# Antibody substitutions against a PAS fold-3 protein

Our target is a PAS fold-3 domain-containing protein from Actinomycetes.

Target, whose residues carry no prefix: MDTTYLHSEHGVGTQPHRIAQPLAGDWSAQLGWFRFYFDDDRWVWSSQVERMHGYKPGTTAPSTLLLLSHVHLDDYQRVAATLYDARRKHHPFSSHHRIIDTRHHTHDVIMVGAPFYGADGTLLGTHGFWLDATPLTQARANNPATRAADKQRAEHRQQRIRAATQC

Starting antibody Fv, with heavy (H:) and light (L:) chains each numbered sequentially: VH: QVQLVQSGAEVKKPGASVKVSCKASGYTFYDEFIHWVRQAPGQGLEWMGNIFKVIDKINYAEKFKNRVTMTRDTSISTAYMELSRLRSDDTAVYYCARTPVTYSENYWGQGTLVTVSS VL: DIVMTQSPLSLPVTPGEPASISCRSSQNLSLGPGVSFLEWYLQKPGQSPQLLIYKASYRASGVPDRFSGSGSGTDFTLKISRVEAEDVGVYYCFQVGENSSTFGQGTKVEIK

Backbone model:
């Protein structure tokens, strides 16, 4: 132990721990985990997933109904099909889709999931994470032309969002 | 175009059972409720139960829980509601309705009159 | 076991005047803060019910802008800004829940 190394390469400000702290904080805010239990249709959302949907952490009792209610109208048939298939086929899945939060803001999210099992090998449900890519989508959404087009589409275009799945 | 076509009117004796069908034409939804609702003459709408297709969950109203069975046959896009141990106060028009979770449109069948008389 | 209570049960109106129908739930309907799956239906004489409002405040396709819905939690309101003759019928609120759904008793709107 030697104080003469105050300027040494060992103590220079380029140490890894300084770099990791700021970057880890930013990414952890954009990434949230979830579990979904097949037996009782119960979701567990991390605080980040709750915030992505516009909720104060700890104030939600998430369900499949709540999840689907936040999915953008043009995307929710495909998301519902993904969840339907995941329940039956027991394989990893992903969905890149939009959600509308409680303040009517659109988030561009990536949901990734896989089956998870109990200690005895019993299939319990799915687990995974949500990544919020909204910073890029938010820059595009602040464009006045994009915002006007989205509002006009939402006001008039209602259609069975998933009528195309009839074919 | 989505249409819900229900089976025809029925006349039953008390104690019998009735099975009403509801056929969807056009397509399959993954994200819908299929509700069964009845309306006795001069009365309001009464929810009997539903199927939430995404998770294969069936819910029954407490009043009907021990007498109703709701099923579906996806190969022919048809839902069924069977009500057993019929009583005269089960006389009603029975509707099926398909309501998407967040969709701005829903669809109702034309209704099926079930008359229970002794 | 959610009870939906409508008020009034009978609402005579004059064409051109506003109308307001209240619906109260015995339990909080929020799946999360600010999200309630409450619908409003109109059943005209001899017809199947038709959707007016979904998710408490969104108008269904083709529904005139004189119809509006509001509320959250346990208290919900349907308003008709200017009643027209074609608006007569029985109005129902309907909650869609995870384990059950429930209609209100209905509000009969008729021209006086």
């Amino acid at each position: 132990m030697d104080t003469t190394y105050l300027h040494s390469e060992h103590g220079v400000g380029t140490q890894p721990h300084r770099i990791a702290q700021p970057l880890a904080g930013d990414w952890s805010a954009q990434l949230g985990w979830f579990r979904f239990y097949f037996d009782d249709d119960r979701w567990v959302w991390s605080s980040q997933v709750e915030r992505m949907h516009g909720y104060k952490p700890g104030t939600t009792a998430p369900s499949t109904l709540l999840l689907l209610s936040h999915v953008h109208l043009d995307d929710y048939q495909r998301v519902a099909a993904t969840l339907y298939d995941a329940r039956r086929k027991h394989h990893p899945f992903s969905s890149h889709h939009r959600i509308i939060d409680t303040r009517h803001h659109t988030h561009d999210v990536i949901m990734v999931g896989a089956p998870f099992y109990g200690a005895d090998g019993t299939l319990l449900g799915t687990h995974g994470f949500w990544l919020d890519a909204t910073p890029l989508t938010q820059a595009r959404a602040n464009n006045p032309a994009t915002r006007a087009a989205d509002k006009q589409r939402a006001e008039h275009r209602q259609q069975r969002i998933r009528a195309a799945t009839q074919c | 175009q989505v249409q819900l076509v229900q089976s025809g009117a029925e006349v039953k004796k008390p104690g019998a059972s009735v099975k009403v069908s509801c056929k969807a034409s056009g397509y399959t939804f993954y994200d819908e409720f299929i509700h069964w609702v009845r309306q006795a003459p001069g009365q309001g709408l009464e929810w009997m139960g539903n199927i939430f297709k995404v998770i294969d969950k069936i819910n029954y109203a407490e009043k009907f829980k021990n007498r109703v069975t709701m099923t579906r046959d996806t190969s022919i896009s048809t839902a069924y509601m069977e009500l057993s141990r019929l009583r005269s106060d089960d006389t009603a028009v029975y509707y099926c309705a398909r309501t998407p979770v967040t969709y701005s449109e829903n669809y109702w069948g034309q209704g099926t009159l079930v008359t229970v008389s002794s | 076991d959610i009870v939906m209570t409508q008020s009034p049960l009978s609402l005579p109106v004059t064409p051109g005047e506003p109308a307001s129908i209240s619906c109260r739930s015995s339990q909080n309907l929020s799946l999360g803060p600010g999200v309630s799956f409450l619908e409003w239906y109109l059943q005209k004489p001899g017809q199947s019910p038709q959707l007016l409002i979904y998710k408490a405040s969104y108008r269904a396709s083709g529904v005139p802008d004189r119809f509006s819905g509001s509320g959250s939690g346990t208290d919900f309101t349907l308003k008709i800004s200017r009643v027209e003759a074609e608006d007569v019928g029985v109005y129902y609120c309907f909650q869609v829940g995870e384990n059950s759904s429930t209609f209100g008793q209905g509000t009969k709107v008729e021209i006086k």

All structures and binding effects here are computed, not measured, and may be mistaken.

## 1. H:I55->L and H:P100->I

We begin in two heavy-chain loops. H:I55, in CDR-H2, rests against F36, D41, T64 and R87, while H:P100, in CDR-H3, only grazes Y76. With both substitutions, predicted binding is far stronger, and this variant becomes our baseline.

H:L55 gives up F36 but adds a backbone hydrogen bond to R87. H:I100 packs against Y76, and nearby H:T102 and H:Y103 pick up L68 and L73. Replacing the rigid proline may help the loop cover this largely hydrophobic patch, though we cannot divide the credit between the substitutions.

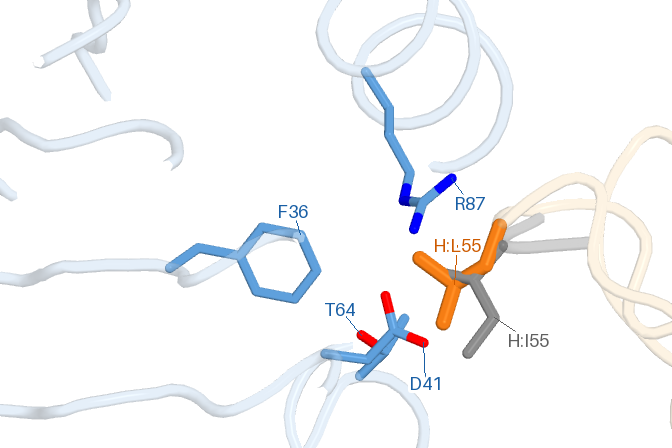
H:I55->L, with the old side chain gray, the new one orange, and target residues F36, D41, T64 and R87 blue. In every panel, a dashed line is a polar contact in that particular model; the text goes by what most predictions agree on, which may be fewer bonds.

## 2. H:L55->I and L:L31->I

Now we revert H:L55, which touches D41, T64 and R87. We also change L:L31 in CDR-L1, which lies against L66 and shares a backbone hydrogen bond with A61. The variant ranks worse.

H:I55 keeps the leucine's contacts, but L:I31 loses the bond to A61. Isoleucine branches close to the backbone and may disturb the light-chain loop, although either substitution could be responsible.

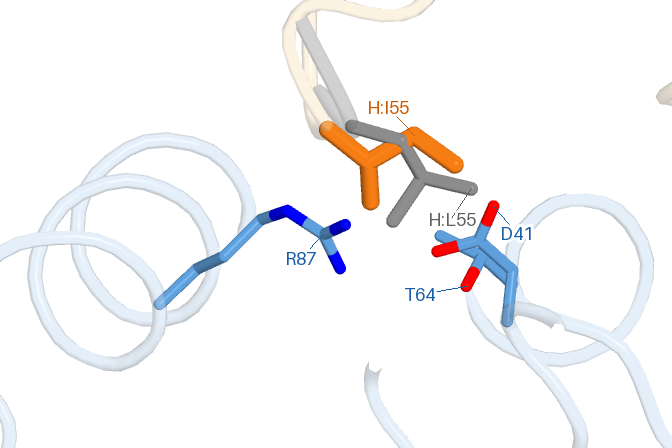
H:L55->I beside D41, T64 and R87.

## 3. H:T102->Q

In CDR-H3, H:T102 sits against L68 and S69. What does a longer polar side chain do? The modelled interaction is essentially unchanged, so we keep threonine.

Glutamine hydrogen-bonds to the backbone of both residues and reaches Y76. The cost of ordering and desolvating it may cancel those gains.

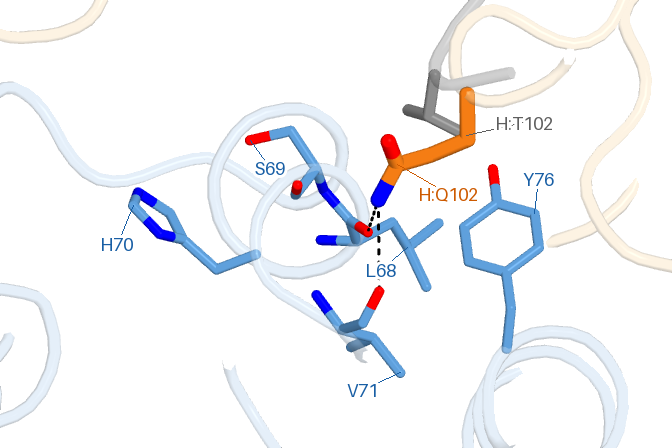
H:T102->Q with L68, S69, H70, V71 and Y76.

## 4. H:F52->I and H:T102->Q

We try that glutamine again beside L68 and S69, and also replace H:F52, the CDR-H2 ring lying on T64 and L65. This pair is inferior by the score.

H:Q102 still bonds to the backbone of L68, but H:I52 finds no lasting contact. Since glutamine alone is neutral, isoleucine is the likelier cause, perhaps because its shape fits poorly.

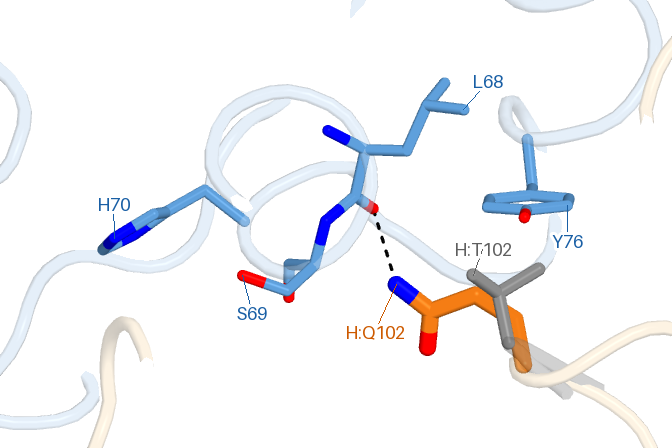
H:T102->Q with L68, S69, H70 and Y76.

## 5. H:E32->S and H:K53->P

H:E32, in CDR-H1, both packs against Y76 and hydrogen-bonds to it, whereas H:K53, in CDR-H2, just brushes Y84. Together, these substitutions are expected to reduce affinity.

Serine loses hold of Y76, and proline remains at the fringe of Y84. The missing hydrogen bond could explain the result, but so could proline straining CDR-H2, where neighboring contacts with L65 and R87 slip.

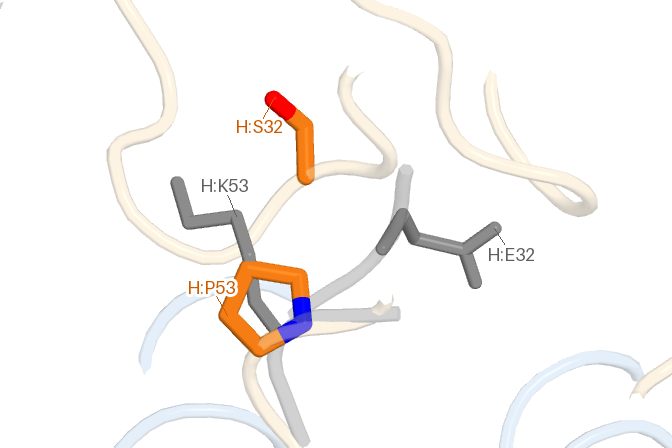
H:E32->S and H:K53->P, with no target residue near enough to draw.

## 6. H:F52->M and H:T102->L

We return to H:F52, on T64 and L65, and H:T102, on L68 and S69. With methionine and leucine in their places, the modelled interaction gets much weaker.

Yet both positions keep their partners, and H:L102 even adds Y76. H:L55 stops packing against R87, but the contacts do not explain so large a drop.

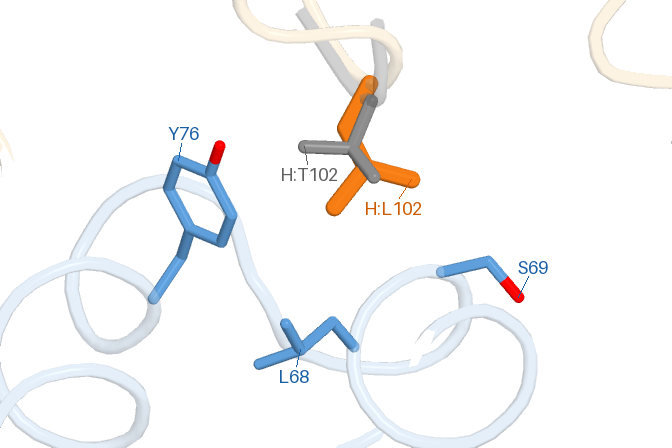
H:T102->L next to L68, S69 and Y76.

## 7. H:L55->H and L:E98->N

Recall that H:L55 meets D41, T64 and R87. L:E98, in CDR-L3, nestles against T64 and L65 and hydrogen-bonds to their backbone. Changing both gives a variant that ranks far worse.

Histidine reaches F36 and adds hydrogen bonds to D41 and T64, while asparagine merely skims S63 and L65. Losing the glutamate's bonds may outweigh anything histidine offers, or histidine may carry its own cost.

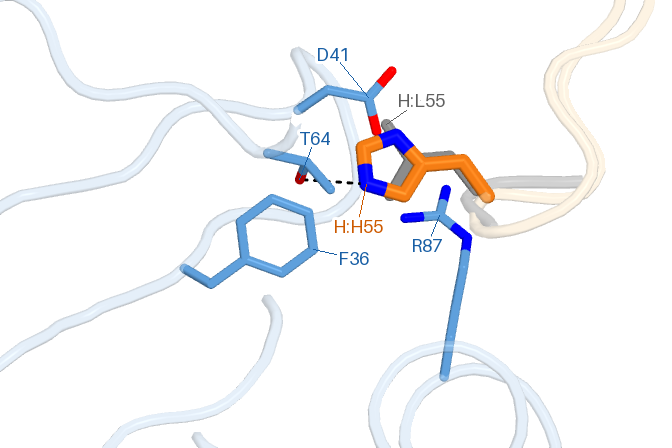
H:L55->H among F36, D41, T64 and R87.

## 8. H:K53->R and H:Y103->F

H:K53 has only a glancing contact with Y84. H:Y103, in CDR-H3, lies against L73 and Y76 and hydrogen-bonds to the backbone of V71. Predicted binding holds about level, and the baseline stays.

Arginine remains peripheral, and phenylalanine keeps the packing without the hydrogen bond. That suggests the tyrosine hydroxyl is dispensable.

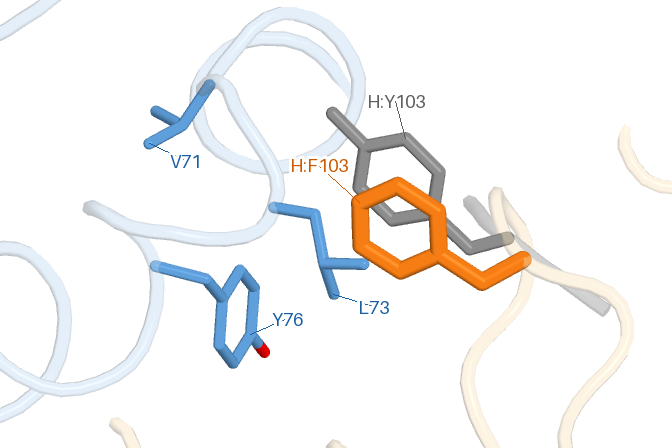
H:Y103->F with V71, L73 and Y76.

## 9. H:F52->D

This time we change only the ring that covers T64 and L65. The variant is far inferior by the score.

Aspartate makes no stable contact, and packing against R87, Y76 and T64 is lost at other positions. A short, charged side chain probably pays heavily for sitting beside hydrophobic L65.

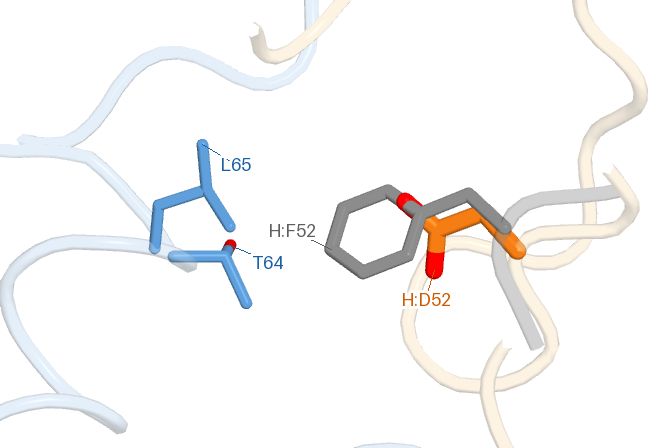
H:F52->D near T64 and L65.

## 10. H:Y30->K and H:F33->Y

Over in CDR-H1, H:Y30 lightly touches Q77 and A80, and H:F33 presses against L65. After these substitutions, predicted binding is much weaker.

The antibody shifts on the target. Lysine finds no steady partner, H:Y33 scarcely reaches L65, and H:F52 loses L65 too. The added hydroxyl may fit poorly in this nonpolar cluster, but we cannot separate its effect from the lysine's.

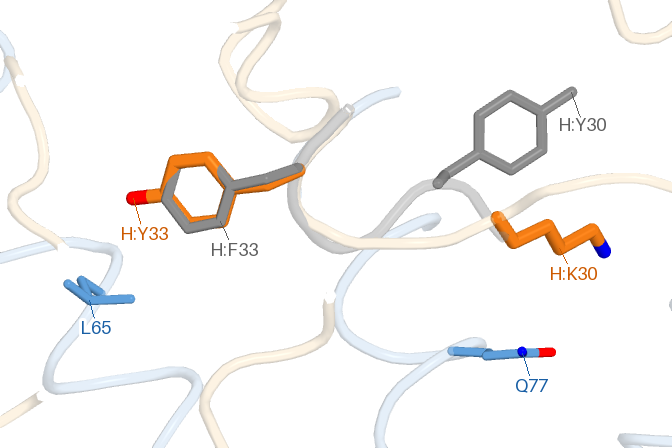
H:Y30->K and H:F33->Y with L65 and Q77.

## 11. L:E98->N

Here we see the asparagine from variant 7 alone, replacing the glutamate that holds the backbone of T64 and L65. It is expected to reduce affinity.

The hydrogen bonds disappear, leaving faint contacts with D41, S63 and L65. T64 and L65 begin a helix, where exposed backbone NH groups generally welcome a carboxylate. Asparagine lacks the charge and probably the reach.

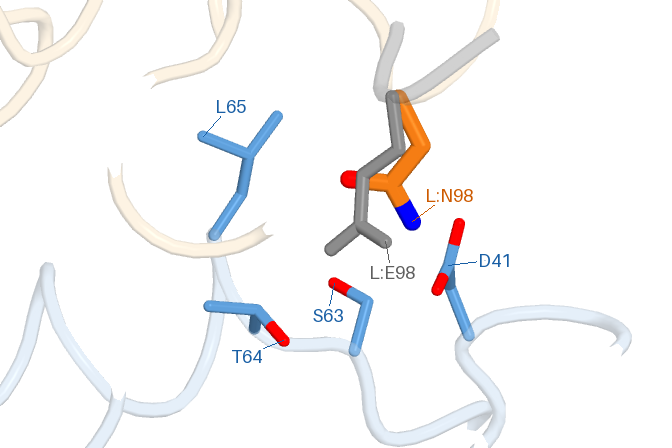
L:E98->N near D41, S63, T64 and L65.

## 12. H:K53->S

Next we shorten the lysine that grazes Y84. The variant ranks about the same and is not carried forward.

Serine also hardly touches Y84. Taken with the arginine variant, this suggests the side chain contributes little, while proline's effect on the backbone remains an open question.

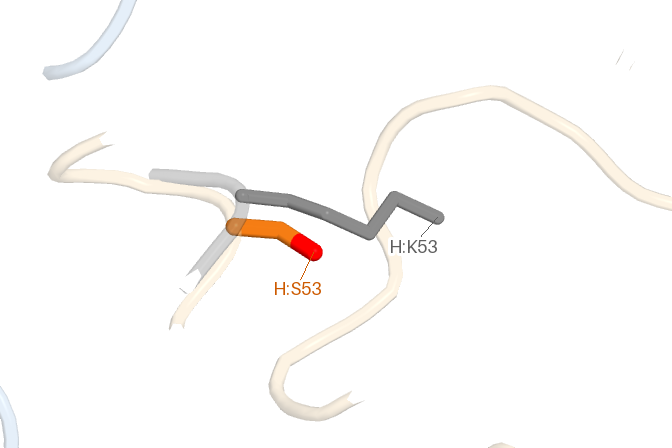
H:K53->S, with no target residue close enough to show.

## 13. H:D31->N and H:Y103->V

H:D31, in CDR-H1, leans on Y76 and hydrogen-bonds to Q77, while H:Y103 engages V71, L73 and Y76. The modelled interaction changes little, and we keep the baseline.

Both hydrogen bonds go, but asparagine packs against Y76 and A80, and valine retains L73 and Y76. Unless the substitutions offset each other, packing seems to matter more here than those bonds.

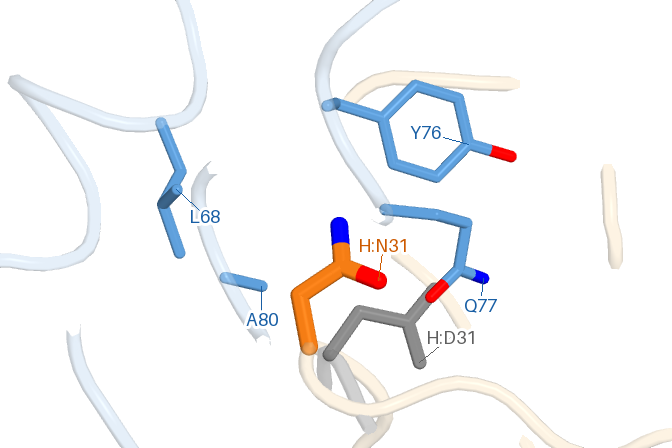
H:D31->N with L68, Y76, Q77 and A80.

## 14. H:F52->L

Now leucine replaces the ring on T64 and L65. Predicted binding is stronger, and this becomes the baseline.

Leucine itself only brushes L65. Nearby H:V54 gains L68, but that also happens in variants that do not improve, so the contacts leave the gain unexplained. Perhaps leucine keeps the site nonpolar while fitting the loop better than phenylalanine or isoleucine.

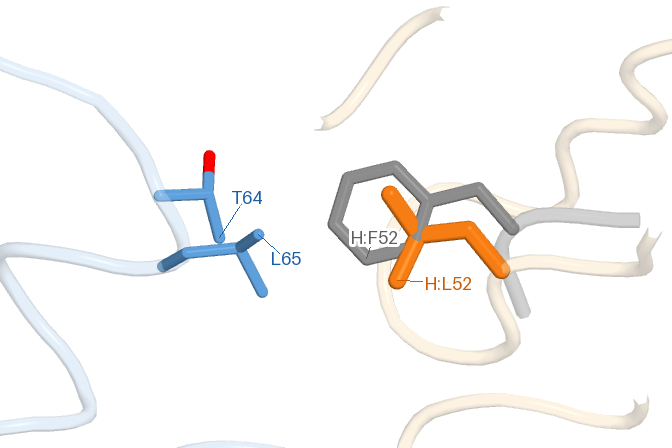
H:F52->L beside T64 and L65.

## What the predictions favor

Our best design is variant 14, which carries H:F52->L, H:I55->L and H:P100->I. It ranks far better than the start, and its interface is predicted with confidence.

Final design: VH: QVQLVQSGAEVKKPGASVKVSCKASGYTFYDEFIHWVRQAPGQGLEWMGNILKVLDKINYAEKFKNRVTMTRDTSISTAYMELSRLRSDDTAVYYCARTIVTYSENYWGQGTLVTVSS VL: DIVMTQSPLSLPVTPGEPASISCRSSQNLSLGPGVSFLEWYLQKPGQSPQLLIYKASYRASGVPDRFSGSGSGTDFTLKISRVEAEDVGVYYCFQVGENSSTFGQGTKVEIK

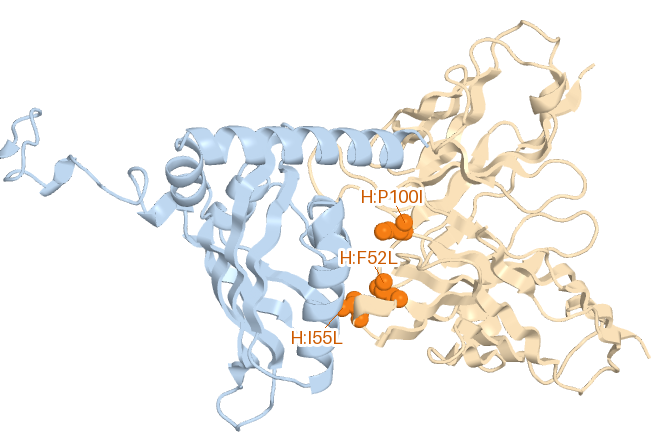
The final complex, with the target pale blue, the antibody pale orange, and side chains that differ from the start as orange spheres.

So what does this target want? The predictions favor nonpolar cover for its helical surface. H:F33 and L:F37 meet L65, L:L31 and L:V35 meet L66, and H:V54 meets L68. H:L55, by T64, and H:I100, on Y76, are favored as a pair. At H:52, leucine is the best residue tried.

Among polar contacts, the clearest preference is for glutamate at L:98, bonding to the backbone of T64 and L65. The bonds from H:E32 to Y76 and from L:L31 to A61 also look worth keeping, though that evidence comes from paired substitutions. H:31, H:53 and H:103 appear more forgiving.

The predictions argue against aspartate, and probably isoleucine, at H:52, and against asparagine at L:98. They also disfavor H:F52->M with H:T102->L, H:Y30->K with H:F33->Y, and H:E32->S with H:K53->P. Extra hydrogen bonds, as with H:Q102, do not by themselves strengthen predicted binding.